# Side-chain changes in a minibinder against a RelE/StbE family toxin

The target is an addiction module toxin of the RelE/StbE family from Leptospiraceae. The site combines nonpolar side chains on β-strands, exposed backbone groups and acidic residues. A binder must therefore cover hydrophobic surface while leaving the neighboring polar groups with hydrogen-bond partners or access to water.

Target sequence: MFQIAETETFEEEIKALRLQQRFDKARKTIYSMLKENPYYGKKLKGNYAGLYRYRLGDYRLIYSIDEEEQIVFMLHVVQRKDAY

Starting design, a 93-residue minibinder: MRLTKLDKIADELLEEFAKKLEEEKGAPPLDRHVIIREIIKERLKLSEKRAAKLAALGLGYYSIVAGKRLSEEKKEKARKAWRSHVRKYGKPQ

Computed backbone of the complex, before any changes:
């Protein structure tokens, strides 16, 4: 079972986008899914290879997976309008 | 503790990430991935694909090591994990 590691950058971006309450409501469900199988998210390609995304409404949670250490790094929050 | 050449490079990469990310602190989040990828690509002479994979991990480990709330023991464990990945994935093809 994977551990979730939230970065300070991720937390700051959630706060800056005013998503804190919405994310707090969704946190248990999202993290339960990612802890069991972090490959549920969409694998990104090209310039963003090695990253994954999980949708939260009009936003995407960007994370990476360390399979060897069993860690999911929650790295960024981006709006869907950003190319990647 | 003995460090290999790649272990020393791995530690230097985390320090270099810190400097470059501070210089580019206004950049969009995914541009930070590109920045770290280019550092890894140059320092390890890797293909773009391999450098991108390490960049995704490096951002995660950098954030743990830079974090203010973790013990030094947890930070050193993260450095060891990061060094292991650099040893595994950091060899030129």

All structures are computer models, and every effect on binding is predicted from them rather than measured. Each design is compared with the parent sequence, the best one so far. All mutations are in the binder.

## Leu57Gly

Leu57Gly sharply lowers predicted binding. In helix 3 of the starting design, Leu57 rests against target Asp66, whereas the variant yields no reliable binding pose. Glycine removes the side chain and favors helices poorly, and either effect could contribute. The parent sequence stays.

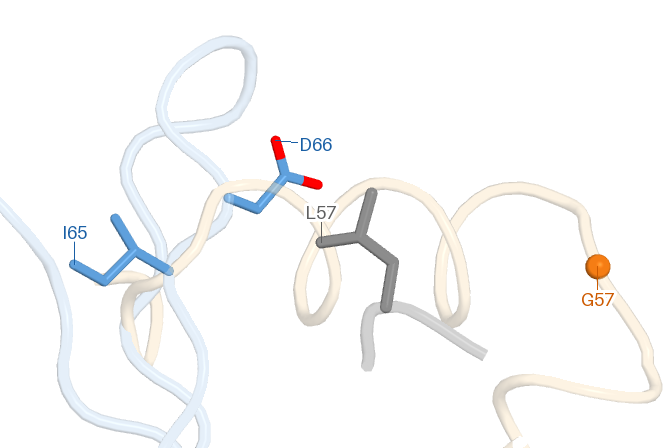
Leu57Gly, laid onto the earlier pose near target Ile65 and Asp66, with the old side chain gray, the new one orange and target residues blue. Dashes in these pictures mark polar contacts in a single prediction; some don't hold up in repeat predictions, and the text doesn't count them.

## Gly67Ala

Gly67Ala is predicted to be far worse than the parent sequence and is discarded. Gly67 lies in a binder loop without a persistent target contact, and the variant cannot be docked with confidence. The contacts do not explain this, but the loop may need a backbone conformation that only glycine adopts easily.

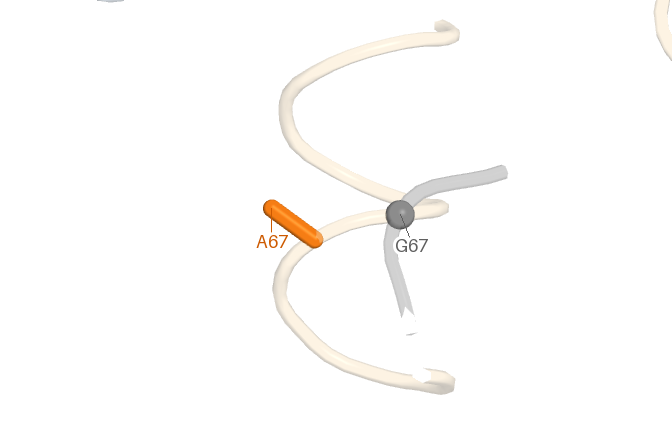
Gly67Ala, with no target residue close enough to be drawn.

## His85Asn

Predicted affinity following His85Asn turns out higher. In helix 4, His85 packs against and hydrogen-bonds to target Asp66 and Glu68, while Asn85 keeps only the hydrogen bond to Asp66. A compact amide may fit more easily beside these carboxylates, although the loss of contacts does not itself explain a gain. This design becomes the parent sequence.

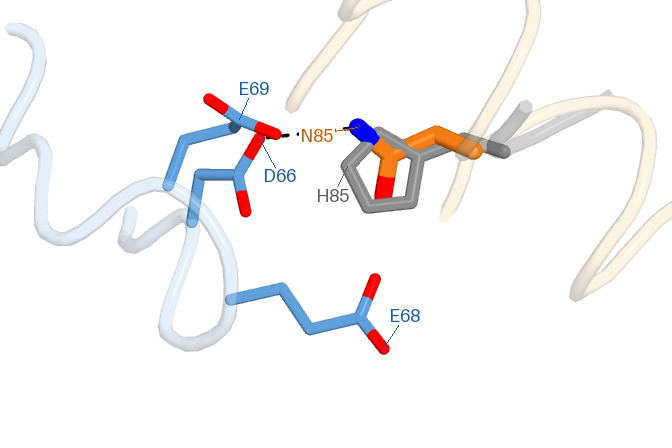
His85Asn beside target Asp66, Glu68 and Glu69.

## Leu57Phe

With Leu57Phe, binding drops according to the model. The ring retains leucine's contact with target Asp66 and also reaches Ile65. The added contact brings no benefit, perhaps because a rigid aromatic group fits this part of helix 3 less well than a branched aliphatic one. Leu57 is retained.

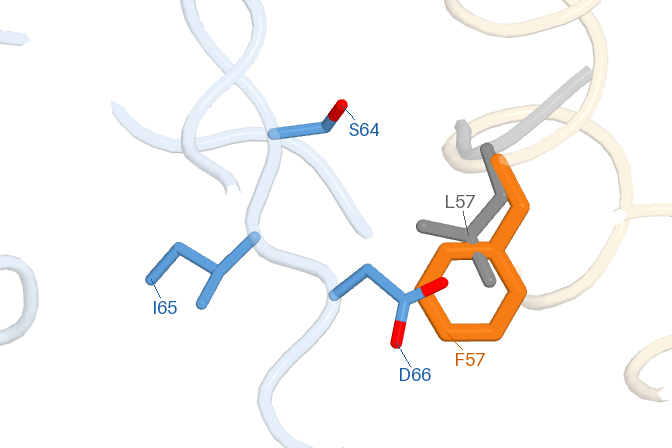
Leu57Phe near target Ser64, Ile65 and Asp66.

## Ala56Thr/Gly60Ala

Against the parent sequence, Ala56Thr/Gly60Ala is computed to be much worse. Both positions are in helix 3. Thr56 keeps alanine's packing on target Gly50 and its backbone hydrogen bond to Ser64, and adds contact with Leu51. Gly60 only grazes target Thr7, Phe73 and Leu75, whereas Ala60 presses on Phe73.

Elsewhere, binder Leu30 loses target Tyr84, binder Ser63 loses Thr7, and binder Lys68 loses its backbone hydrogen bond to Glu8. Added bulk may displace the helix, but the effects of the two mutations cannot be separated here. Neither is kept.

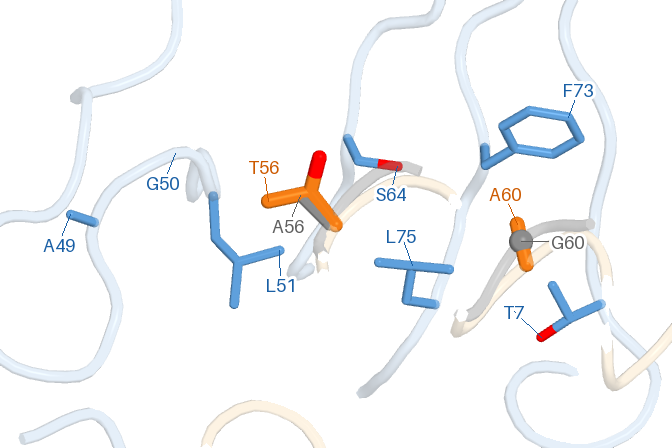
Ala56Thr/Gly60Ala with target Thr7, Ala49, Gly50, Leu51, Ser64, Phe73 and Leu75.

## Ala56Val

Modelled affinity after Ala56Val is lower, so the parent sequence stands. Valine preserves the Gly50 contact and the backbone bond while adding packing on target Leu51 and Ser64. Other contacts rearrange: target Val78 passes from binder Pro29 to Leu30, which loses Tyr84, and binder His33 switches its hydrogen bond from the target backbone at Ala49 to that at Asn47. Binder Tyr61 also gains target Ile71. These shifts suggest that a β-branched side chain at position 56 fits only by moving the binder.

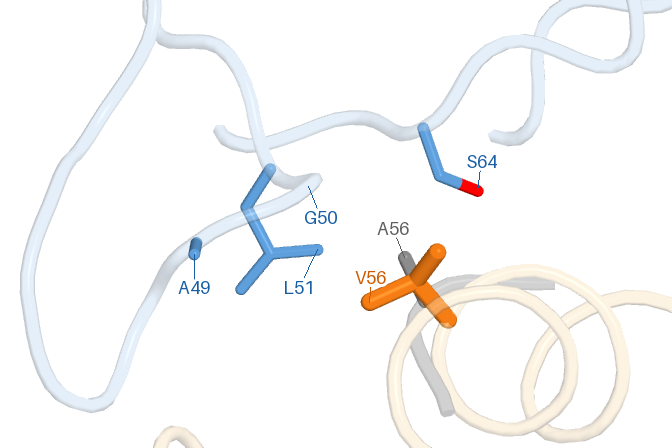
Ala56Val near target Ala49, Gly50, Leu51 and Ser64.

## Gly60Gln/Lys68Ser

Gly60Gln/Lys68Ser causes a steep fall in modelled binding and is dropped. Gln60 packs on target Thr7 and Phe73, which glycine merely brushed. In the binder loop, Ser68 lacks the backbone hydrogen bond that Lys68 made to target Glu8. Binder Arg37 gains a bond to the backbone of target Gly46, but binder Pro29, Leu30 and Leu59 lose target Val78, Ile62 and Leu75, respectively. Crowding at position 60 is plausible, though the loop mutation may also contribute.

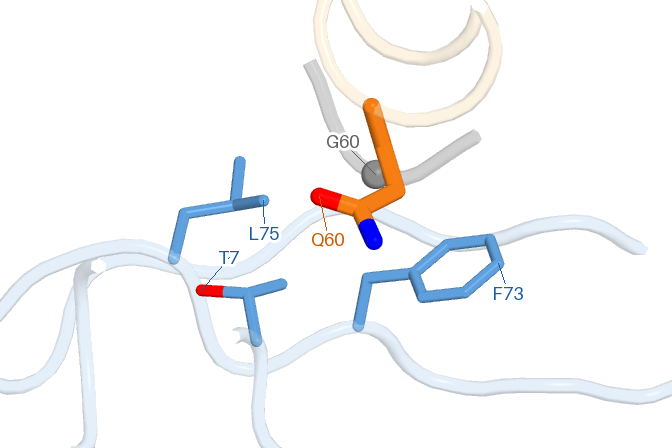
Gly60Gln with target Thr7, Phe73 and Leu75.

## His33Phe/Ala52Ser

His33Phe/Ala52Ser is predicted to bind better than the parent sequence. In helix 2, Phe33 packs on target Tyr48 and Leu51 as histidine did, but gives up the hydrogen bond to the Ala49 backbone. Neighboring binder Val34 now also meets Tyr48. In helix 3, Ser52 makes only slight contact with target Ala49, where alanine had packed.

A nonpolar ring plausibly suits the tyrosine and leucine surface, but neither mutation is tested alone. Both join Asn85 in the new parent sequence.

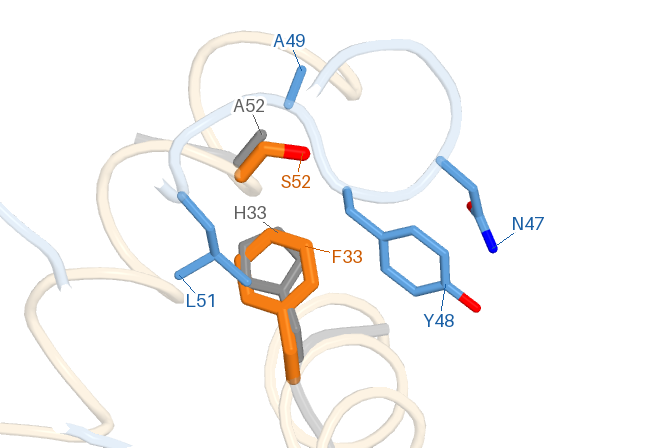
His33Phe/Ala52Ser with target Asn47, Tyr48, Ala49 and Leu51.

## Leu30Phe/Leu57Phe

Computed affinity following Leu30Phe/Leu57Phe is far lower, and the pair is rejected. In helix 2, Leu30 spans target Tyr48, Ile62 and Tyr84. Phe30 touches only Tyr48, and binder Val34 loses its contact with that residue. Phe57 again adds target Ile65 to the Asp66 contact. Because Leu57Phe was already unfavorable in an earlier parent sequence, the loss cannot be assigned to Phe30 alone, although its ring appears to fit less well than leucine.

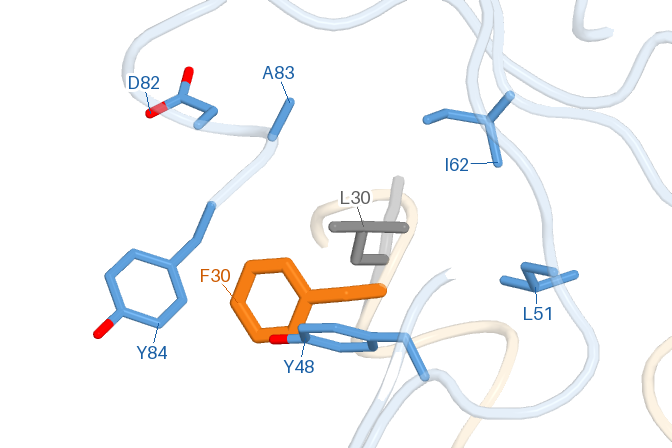
Leu30Phe near target Tyr48, Leu51, Ile62, Asp82, Ala83 and Tyr84.

## Asn85His

With the reversion Asn85His, binding holds about steady in the model. Histidine keeps the hydrogen bond to target Asp66 and restores packing on Asp66 and Glu68, while binder Leu30 loses target Tyr84. The earlier advantage of asparagine may thus depend on the surrounding sequence, and the bond to Asp66 is the common feature. Asn85 stays.

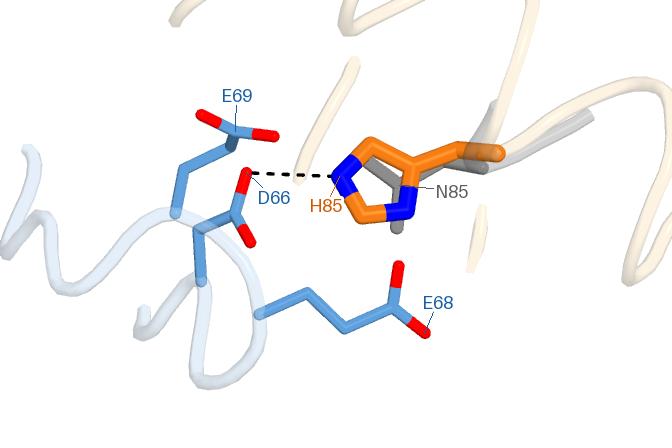
Asn85His beside target Asp66, Glu68 and Glu69.

## Gly60Val/Lys88Leu

The model places Gly60Val/Lys88Leu far below the parent sequence. Val60 packs on target Phe73, and in helix 4, Leu88 replaces lysine's salt bridge to target Glu68 with simple packing. Binder Ser52 gains a hydrogen bond to the target Ala49 backbone and Leu57 reaches Phe73, but binder Pro29, Ala56 and Leu59 lose target Val78, Gly50 and Leu75, respectively. Both crowding and the lost charge pairing could be responsible. Neither mutation is carried forward.

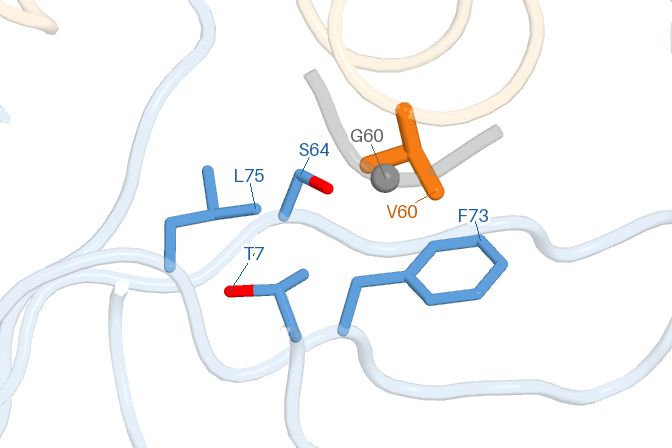
Gly60Val with target Thr7, Ser64, Phe73 and Leu75.

## Asp31His

Predicted affinity after Asp31His is essentially unchanged. Asp31, in helix 2, only skims target Tyr48, and histidine makes no lasting contact. Binder Leu30 loses target Tyr84 without evident cost. Position 31 appears peripheral, and the parent sequence is kept.

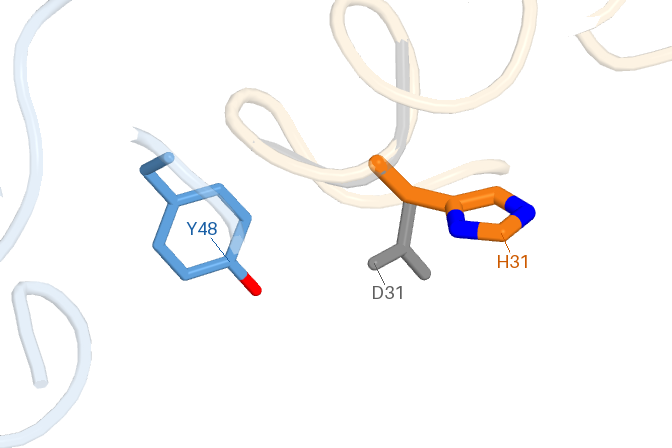
Asp31His near target Tyr48.

## Leu59Met

Leu59Met leaves modelled binding about level. Leu59, in helix 3, lies against target Leu75, and the longer, flexible methionine keeps this contact while reaching His76. Either nonpolar side chain seems to cover Leu75 adequately, so Leu59 remains.

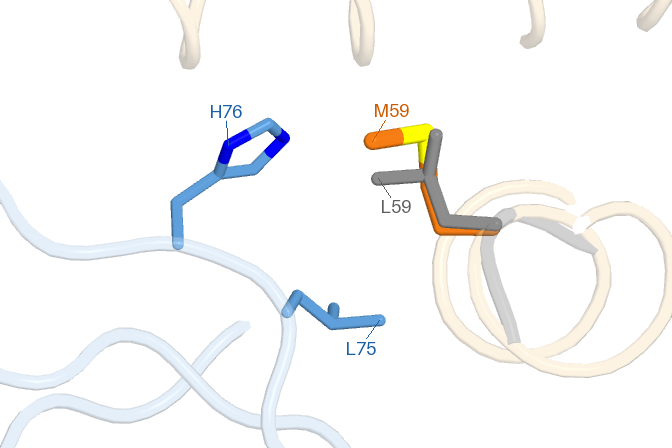
Leu59Met with target Leu75 and His76.

## Gly60Leu

Gly60Leu is computed to be far worse than the parent sequence and is discarded. Where glycine lightly touched target Thr7, Phe73 and Leu75, leucine leaves the model without a dependable pose. This single mutation supports the inference from the paired ones: helix 3 probably passes too close to the target here to admit a side chain.

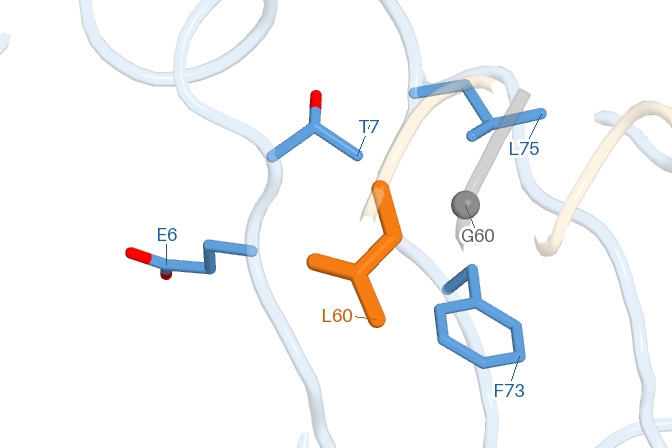
Gly60Leu near target Glu6, Thr7, Phe73 and Leu75.

## Leu57Gly in the current parent sequence

Expected affinity following Leu57Gly is lower, though less severely than in the starting design. This time a pose is obtained, in which Gly57 loses the packing on target Asp66 and only brushes Ser64 and Phe73. Binder Arg69 gains a backbone hydrogen bond to target Glu8, while binder Leu30 loses Tyr84. With both glycine and phenylalanine unfavorable, position 57 appears to need intermediate bulk, and leucine stays.

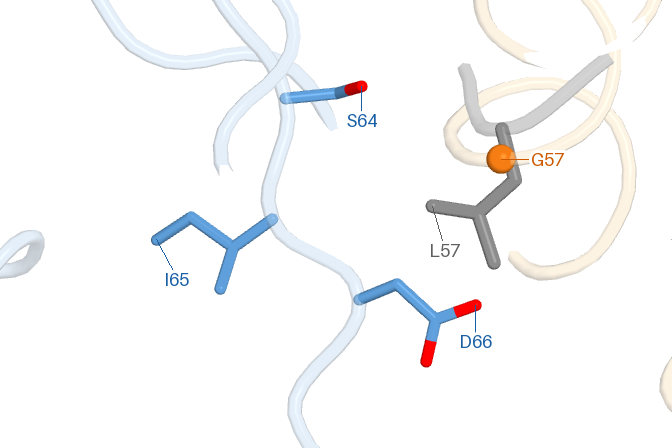
Leu57Gly near target Ser64, Ile65 and Asp66.

## Val34Leu

With Val34Leu, predicted binding stays about the same. In helix 2, leucine maintains valine's packing on target Tyr48 and extends to Asn47. There appears to be room for the larger side chain but no clear benefit, so the parent sequence is unchanged.

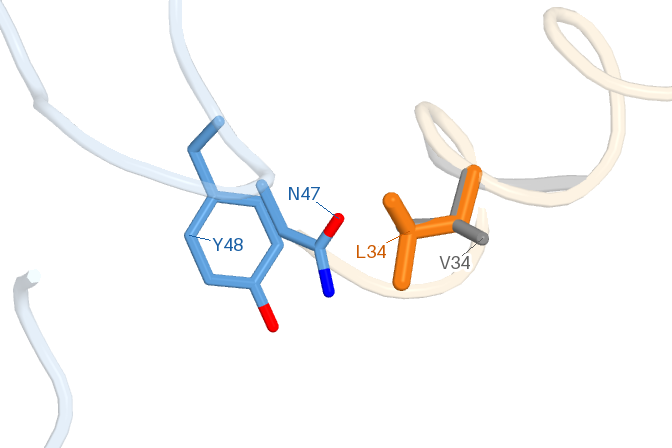
Val34Leu with target Asn47 and Tyr48.

## The final design

The best design carries His33Phe/Ala52Ser/His85Asn. It is predicted to bind far better than the starting design, and its interface is modelled with confidence.

Final sequence: MRLTKLDKIADELLEEFAKKLEEEKGAPPLDRFVIIREIIKERLKLSEKRASKLAALGLGYYSIVAGKRLSEEKKEKARKAWRSNVRKYGKPQ

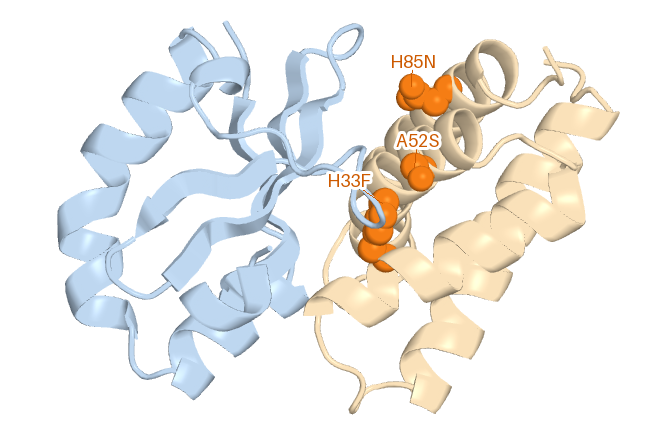
The final complex, with the target pale blue, the binder pale orange and side chains that differ from the start as orange spheres.

## What the predictions favor

On helix 2, the predictions favor nonpolar cover for the target: Leu30 against Tyr48, Ile62 and Tyr84, Phe33 against Tyr48 and Leu51, and valine or leucine at position 34. The support for Phe33 comes only in combination with Ser52. Binder Pro29 on target His76 and Val78, and binder Arg37 bonded to target Asn47, complete this region but are untested.

Helix 3 appears to need a close fit. The favored residues are Ala56, whose backbone bonds to target Ser64, Leu57 against Asp66, leucine or methionine at position 59 against Leu75, and Gly60 facing Thr7, Phe73 and Leu75. The following loop fares best with Gly67.

At target Asp66 and Glu68, the favored designs offer polar partners: hydrogen bonds to Asp66 from binder Tyr61 and from asparagine or histidine at position 85, and a salt bridge to Glu68 from Lys88, which is never varied alone.

The predictions argue against any side chain at position 60, β-branching at 56, glycine or phenylalanine at 57, alanine at 67 and, less certainly, phenylalanine at 30. Larger side chains often add a local contact at this site without improving predicted binding.